# Nanobody design against a bacterial DUF6922 domain-containing protein

Target: MQPIKFNKKLFWDYEISEDDLKKEDFLIFYISKVLNNGTLKDVLEIPIELIEKYIDRLNLSSRVRKFWEWYLRMR

Starting nanobody, numbered sequentially like the target: DVQLVESGGGLVQPGGSLRLSCAASGRTISDYATGWFRQAPGKEREFVVAIILYFSIDDAVSLEGRFTISRDNAKNTVYLQINSLRPEDTAVYYCASPGRPYSIRPYREESMKYWGQGTLVTVSS

Predicted structure:
Amino acid sequence: MQPIKFNKKLFWDYEISEDDLKKEDFLIFYISKVLNNGTLKDVLEIPIELIEKYIDRLNLSSRVRKFWEWYLRMR
Amino acid sequence: DVQLVESGGGLVQPGGSLRLSCAASGRTISDYATGWFRQAPGKEREFVVAIILYFSIDDAVSLEGRFTISRDNAKNTVYLQINSLRPEDTAVYYCASPGRPYSIRPYREESMKYWGQGTLVTVSS
């Protein structure tokens, strides 16, 4: 699986450690932030399999959640 | 004992591409960070990019997205794809890994315990 290219700019206001990058809870937080606030390029770095795996645990805005839940059902 | 062996270096023309390999033995690469460093003639060794579980870390501004790291867990190997090569990319490239699974910073030379021998990349001018 291709690694997700970490976008430091999206997290400029956070103190993020190397240990955080190894945690599942951080991965979920990162995906949520990207899907809510990231660019298309950032979104395309996220494997769809991870979005599907974590969809129920992601903290998404209503509009973003509706889109991704619809997309995952359709595919 | 942990060993890292780089390969894939060579002479290339500007604008070309190379794929470097870092084959590991004595540990499972998916459990540890792996970083690439480079040292140009007369310069200090510098961080290029690292892979940490789900993420890759680089200095996107200075590298302009030309360096892509990946891994193949079945072959216990990490790869560095270098695109749009420039003469200033000429250097010996090293892969490195920390001594513990949750070591401090993979992009700091001081955090790395195991180093490969290096592979030379020469970009003609």
């Amino acid at each position: 699986m291709q690694p997700i290219k970490f976008n430091k700019k999206l997290f400029w206001d956070y103190e993020i450690s190397e240990d955080d990058l190894k945690k599942e809870d951080f991965l979920i937080f990162y995906i949520s932030k990207v899907l809510n606030n990231g660019t298309l390029k950032d979104v395309l770095e996220i494997p769809i399999e991870l979005i599907e795996k974590y969809i129920d645990r992601l903290n998404l805005s209503s509009r973003v959640r509706k889109f991704w839940e619809w997309y995952l059902r359709m595919r | 004992d942990v060993q890292l062996v780089e390969s894939g270096g060579g002479l290339v023309q500007p604008g070309g591409s190379l794929r470097l390999s870092c084959a590991a033995s004595g540990r499972t690469i998916s459990d540890y960070a792996t970083g690439w460093f480079r040292q140009a003639p007369g310069k200090e060794r510098e961080f290029v990019v690292a892979i940490i579980l789900y993420f890759s870390i680089d200095d996107a501004v200075s590298l302009e997205g030309r360096f892509t790291i990946s891994r193949d867990n079945a072959k216990n190997t990490v790869y560095l794809q270098i695109n749009s090569l420039r003469p200033e990319d000429t250097a010996v490239y090293y892969c490195a890994s920390p001594g513990r699974p949750y070591s401090i910073r993979p992009y700091r030379e001081e955090s790395m315990k195991y180093w490969g021998q290096g592979t030379l990349v020469t970009v003609s001018s």

Every structure and every effect on binding described here was computed, and none was measured.

## CDR2 and the target's N-terminal segment

Y54G/S56A was predicted to be very harmful relative to its parent, the starting nanobody, and gave no reliable complex. In CDR2, Y54 had rested against target M1 and L27, and S56 against target P3, while their backbones hydrogen-bonded to the target's N-terminal segment. Glycine removed a ring and may have loosened the loop, although the two replacements could not be judged separately.

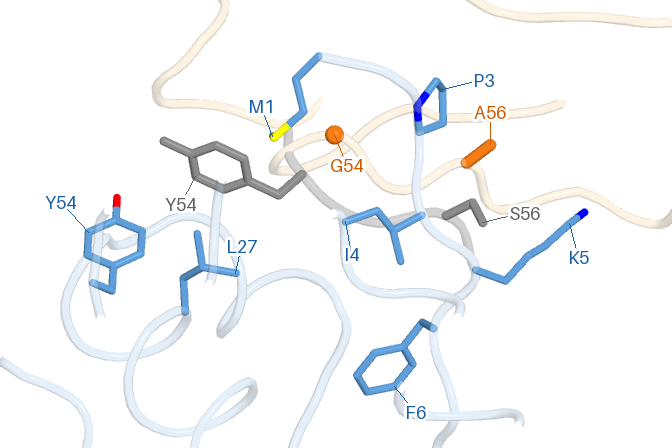
Y54G/S56A near target M1, P3, I4 and L27, with old side chains gray, new ones orange and target residues blue. The close-ups each come from a single predicted structure, whose polar contacts are dashed; the text follows the consensus of the predictions, so the two can differ.

With F55R/Y102F, the modelled interface deteriorated sharply, and no dependable binding mode emerged. F55 in CDR2 had sat among target I4, F6, L21, F26, L27 and Y30, a hydrophobic pocket where arginine's charge would be costly to bury. Y102 in CDR3, which had lain against target K22, lost only a hydroxyl, making F55R the likelier cause.

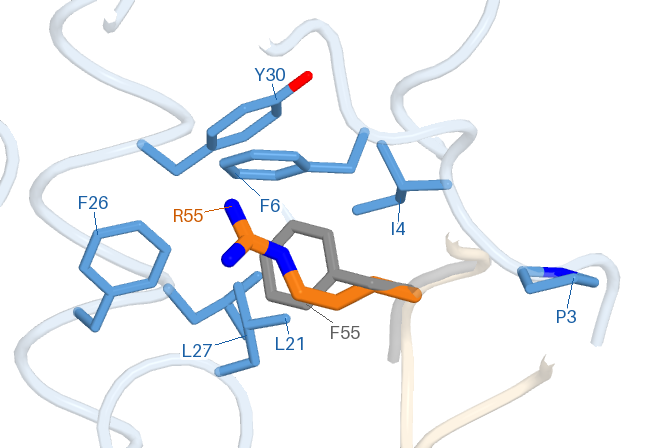
F55R laid onto the parent's pose, among target I4, F6, L21, F26, L27 and Y30.

L53G/S56Y was predicted to be helpful and became the parent. G53 only grazed target L21 and K22, where leucine had pressed against K22. Y56 kept serine's backbone hydrogen bonds to target I4 and F6 and extended its side-chain contact from P3 to I4 and K5. The neighboring Y54 gained a backbone hydrogen bond to target L21 and contacts with K22 and K23. Glycine may have let the loop settle closer, though the added ring could also have contributed.

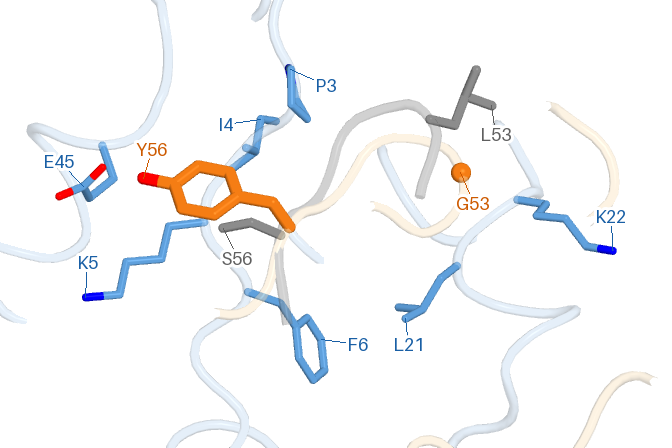
L53G/S56Y beside target P3, I4, K5, F6, L21 and K22.

D31W/F55K/D58E made the modelled interface much worse, leaving the nanobody without a credible placement. In the parent, D31 of CDR1 had formed a hydrogen bond involving backbone with target K22, and D58 of CDR2 a salt bridge with target K5. Glutamate preserved the latter's charge, whereas K55 offered a charge to the hydrophobic pocket. That was a plausible cause, but the bulky W31 could not be excluded.

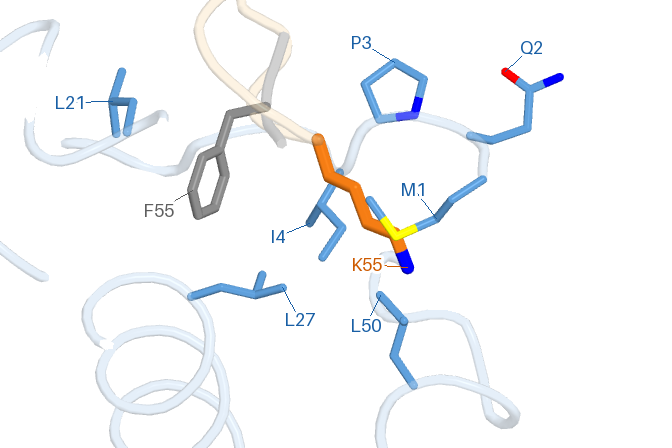
F55K laid onto the parent's pose, near target I4, L21 and L27.

## The loops around target E18 and K22

G53E/P101K was predicted to do substantial harm, although a complex still formed in the model. E53 lay against target K22, and K101 in CDR3 traded proline's contact with target D19 for a hydrogen bond involving backbone with K22. Meanwhile, Y54 lost its backbone bond to target L21 and its contact with K23. Both had arrived with G53, suggesting that a side chain at 53 held the loop away.

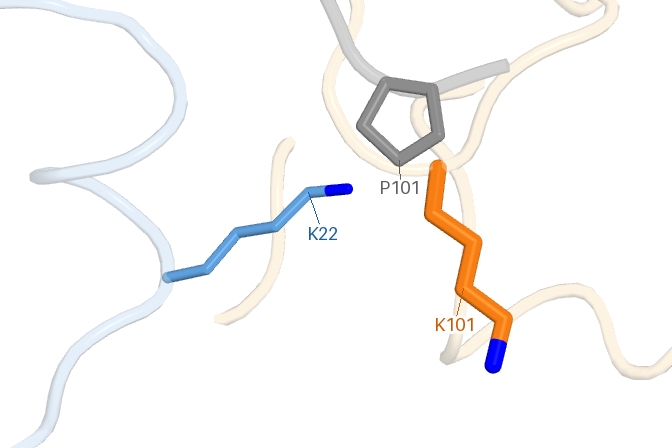
P101K near target K22, with the old binder laid onto the new pose.

The single replacement P98E improved the modelled interface and was carried forward. Proline at this CDR3 position had made no lasting contact with the target, whereas glutamate formed a salt bridge with target K22. It also came close to the negatively charged target E18, but the attraction apparently outweighed that repulsion.

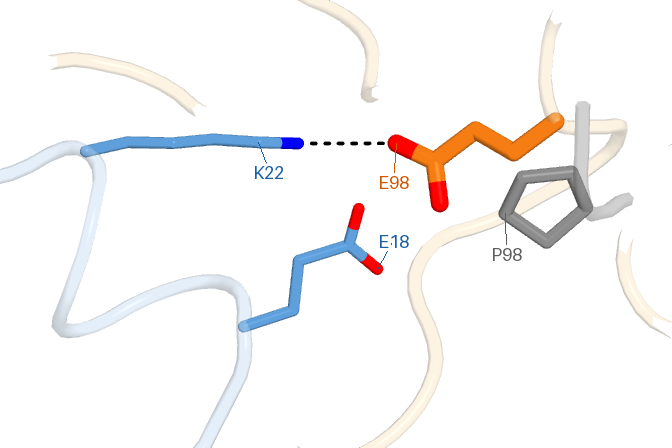
P98E beside target E18 and K22.

For I52V/Y54T/E98Y, the prediction was a severe deterioration, with no trustworthy pose. I52 in CDR2 had contacted target E18, L21 and K22, and Y54 had stretched across target M1, K22, K23, E24 and L27. Valine and threonine would cover less of that surface, and tyrosine could not reproduce E98's salt bridge. Any of these losses might have mattered.

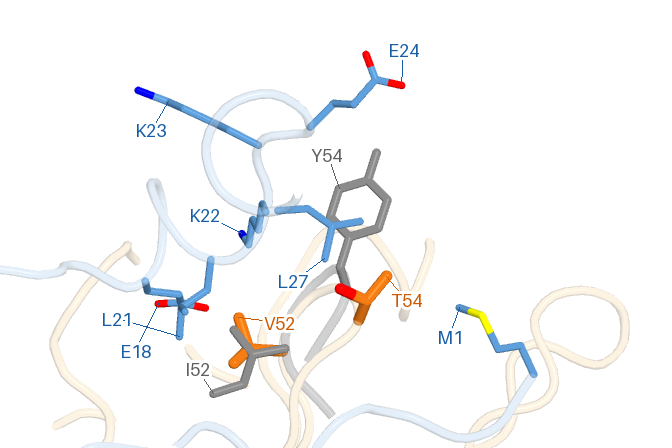
I52V/Y54T near target M1, E18, L21, K22, K23, E24 and L27.

F55I/P101N/Y102N was also predicted to be highly harmful, and the partners found no convincing fit. P101 and Y102 had merely brushed the target around E18, so suspicion fell mainly on position 55. Isoleucine kept the hydrophobic character, but its shorter, branched shape probably filled the pocket less well than a flat ring.

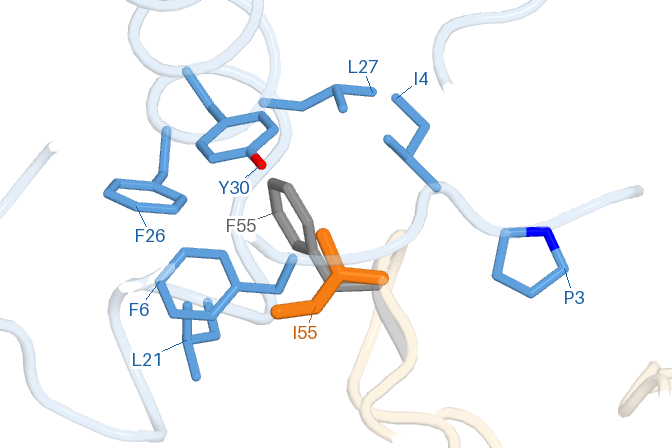
F55I among target I4, F6, L21, F26, L27 and Y30.

## Loop contacts from target I16 to L27

Y54G/I104L was predicted to be harmful, though it retained a binding pose. G54 kept the backbone hydrogen bond to target I4 but lost the one to L21, along with all of tyrosine's side-chain contacts. In CDR3, L104 skimmed target I16 and S17, much as isoleucine had skimmed I16. The missing ring therefore seemed the better explanation.

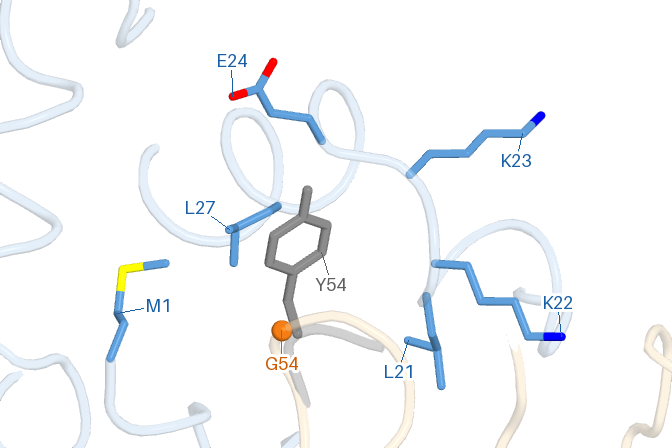
Y54G near target M1, L21, K22, K23, E24 and L27.

I104V on its own was predicted to be harmless, and the parent was kept. Valine made the same glancing contact with target I16, and the adjacent binder residue S103 gained a backbone hydrogen bond to target E18 without any net benefit. With so little of isoleucine engaged, losing a methyl group apparently cost little.

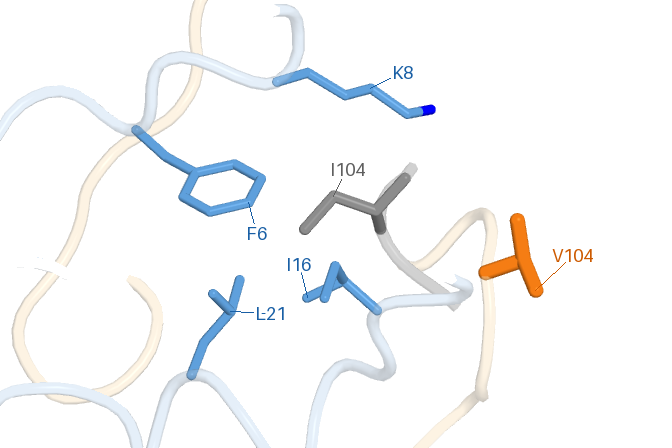
I104V near target F6, I16 and L21.

The modelled interface deteriorated greatly with G53Y/I104Y. Y53 leaned on target K22, while Y104 left target I16 and only just reached E18. Binder D31 lost its hydrogen bond to K22, and Y54 lost its contact with target M1 and its backbone bond to L21. That bond had now been absent with leucine, glutamate and tyrosine at 53, strengthening the inference that it needed glycine there.

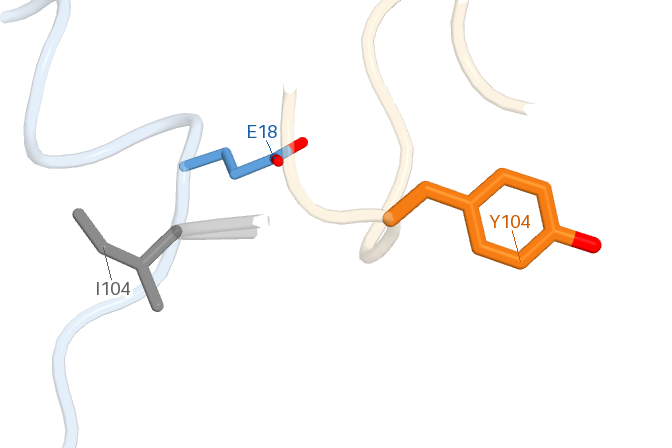
I104Y near target E18, with the old binder laid onto the new pose.

I52W/F55V was predicted to be strongly harmful and yielded no well-defined complex. Tryptophan may have been too large for I52's place against target E18, L21 and K22, and valine too small for F55's pocket. Extra bulk at one site would not be expected to fill a cavity at another.

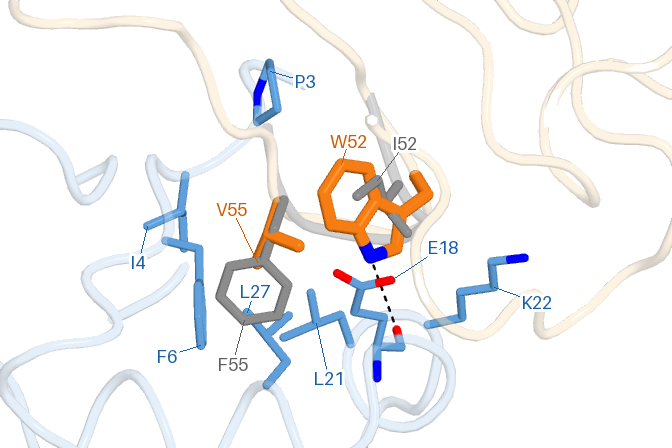
I52W/F55V near target I4, F6, E18, L21, K22 and L27.

## The hydrophobic pocket and its surroundings

I51L/Y102W left the modelled interface essentially unchanged and was not adopted. L51 in CDR2 met target P3 just as isoleucine had. W102 rested against target D19, replacing tyrosine's faint contacts with S17 and E18. Both positions seemed to accept a chemically similar substitute.

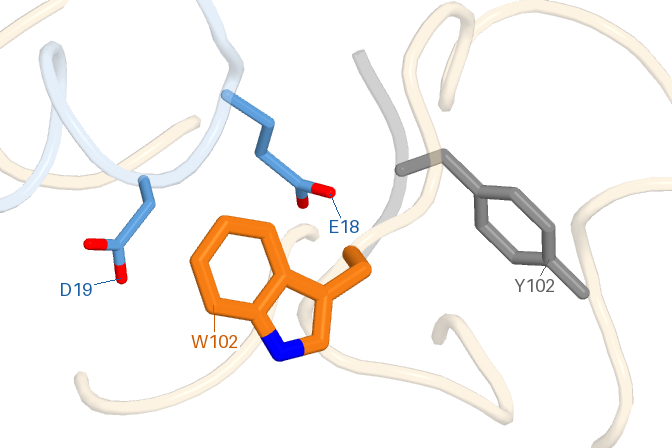
Y102W near target E18 and D19, with the old binder laid onto the new pose.

A large deterioration was predicted for D31L/F55Y/Y102L, whose position on the target became uncertain. Tyrosine kept the ring at 55 but added a hydroxyl, which might have crowded the pocket or lacked a hydrogen-bond partner. However, L31 also removed a negative charge near target K22, and L102 changed a lightly engaged site, so the hydroxyl's effect was not isolated.

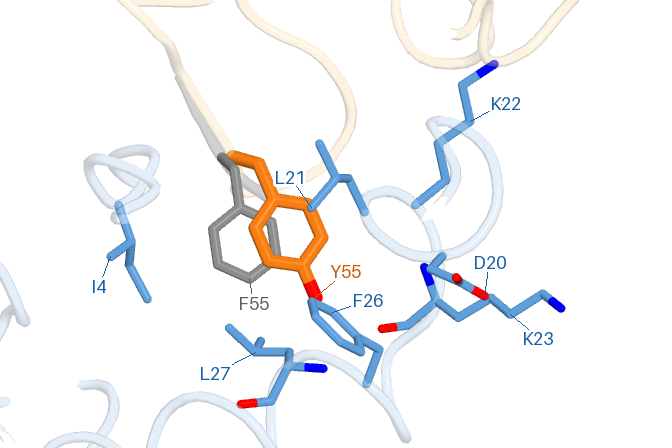
F55Y laid onto the parent's pose, near target I4, L21, F26 and L27.

F55A/D58G/I104R severely degraded the modelled interface, and no reliable arrangement remained. Alanine would leave the pocket largely empty, glycine could not form D58's salt bridge with target K5, and arginine brought a charge to a position beside the nonpolar target I16. Each was a reasonable source of harm.

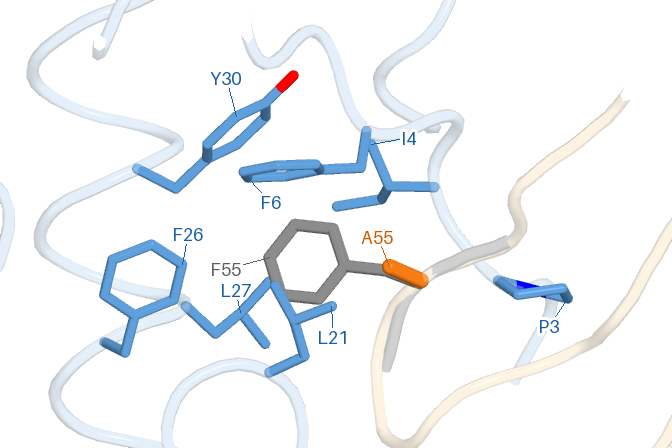
F55A laid onto the parent's pose, among target I4, F6, L21, F26, L27 and Y30.

## Binder position 56 and the CDR3 edge

Y56K/Y102L was predicted to be very harmful, with no believable docking. Y56 had lain along target P3, I4 and K5, so lysine there might have been repelled by K5. Y102 had made only marginal contact, but leucine could have altered the shape of CDR3, and its share remained unknown.

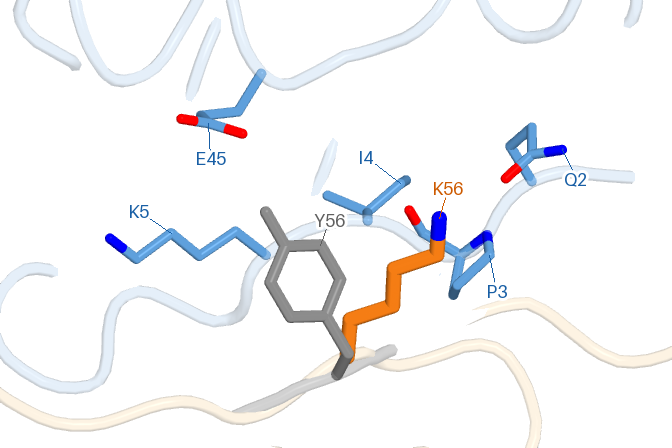
Y56K laid onto the parent's pose, beside target P3, I4 and K5.

Y56A/E98D/I104L was predicted to be harmless, and the parent stayed in place. A56 kept the contact with target P3 and the backbone bonds to I4 and F6, suggesting that the ring at 56 was dispensable. The shorter D98 lost both the salt bridge with target K22 and the proximity to E18. L104 settled against target F6 and I16, which may have offset the losses.

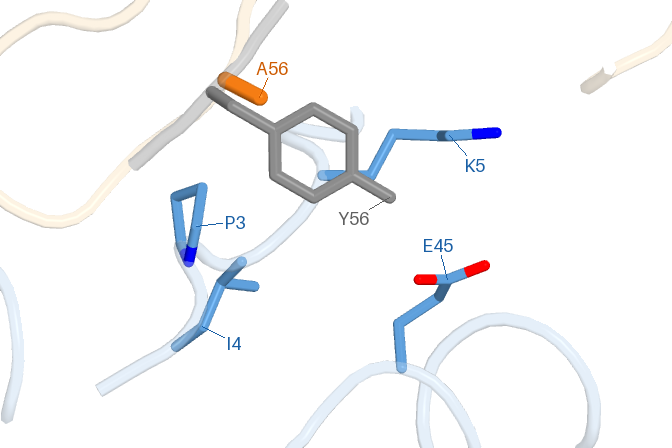
Y56A beside target P3, I4 and K5.

With Y102V/M112Y, the modelled interface improved, and this mutant became the parent. V102 retained only a faint contact with target E18, and position 112 in CDR3 had no persistent target contact as either methionine or tyrosine. Binder I104 gained a contact with target S17. A shift in CDR3 was possible, but the contacts did not clearly explain the gain.

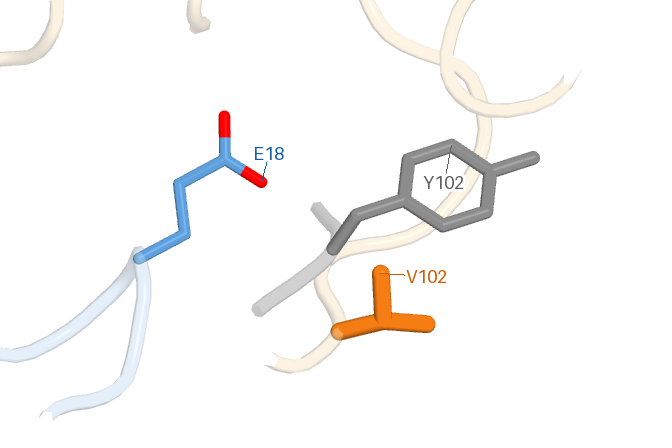
Y102V near target E18.

P101S/I104L/Y107H was predicted to be helpful, and all three replacements were kept. P101 had pressed against target E18, whereas serine only grazed E18 and D19. L104 preserved isoleucine's contacts with target I16 and L21 and exchanged S17 for E18. Neither Y107 nor H107 engaged the target consistently. The loop may have seated better, but no single replacement could be credited.

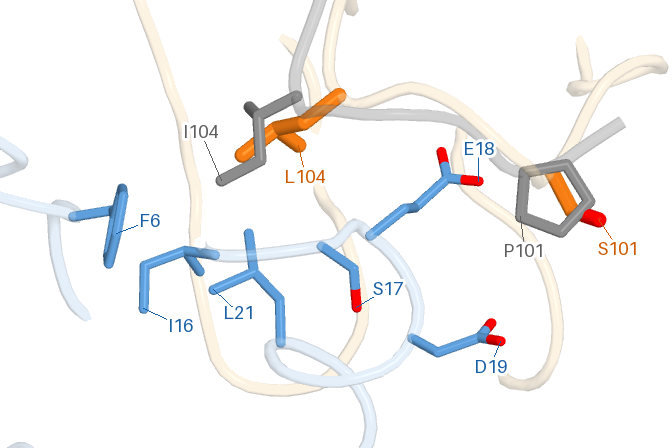
P101S/I104L near target F6, I16, S17, E18, D19 and L21.

## What the target wants from a binder

The best design overall carried L53G/S56Y/P98E/P101S/Y102V/I104L/Y107H/M112Y. Its interface was modelled with confidence and was predicted to be far better than the starting one.

Final nanobody: DVQLVESGGGLVQPGGSLRLSCAASGRTISDYATGWFRQAPGKEREFVVAIIGYFYIDDAVSLEGRFTISRDNAKNTVYLQINSLRPEDTAVYYCASEGRSVSLRPHREESYKYWGQGTLVTVSS

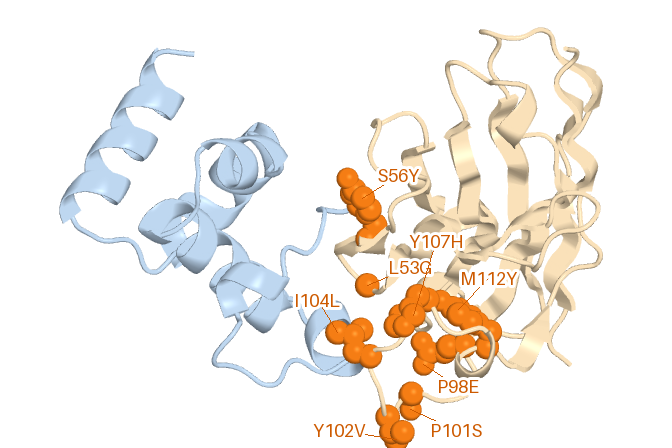
The whole final complex, with the target pale blue, the binder pale orange and side chains that differ from the start as orange spheres.

The predictions favored an interface carried by CDR2, with F55 in the pocket formed by target I4, F6, L21, F26, L27 and Y30. Every mutant that replaced it, whether with a charged, aliphatic or hydroxyl-bearing side chain, lost a reliable pose, although each also carried other replacements. Beside it, the preferred residues were a broad aromatic Y54 and a glycine at 53, which appeared to let the backbone of 54 bond to target L21. Position 56 supplied backbone bonds to target I4 and F6 with serine, tyrosine or alanine. Medium-sized hydrophobic residues suited 51 and 52.

Around this core, the predictions favored acidic partners for the target's lysines: E98 for K22, the only benefit shown by a single replacement, and the retained D58 for K5. D31 also remained hydrogen-bonded to target K22. An aliphatic residue at 104 suited target I16 and L21, while 102 accepted side chains as different as valine and tryptophan.

The predictions argued against replacing F55, shrinking Y54 or restoring a side chain at 53. With less certainty, they also disfavored lysine at 56 beside target K5 and very bulky residues at 52 or 104.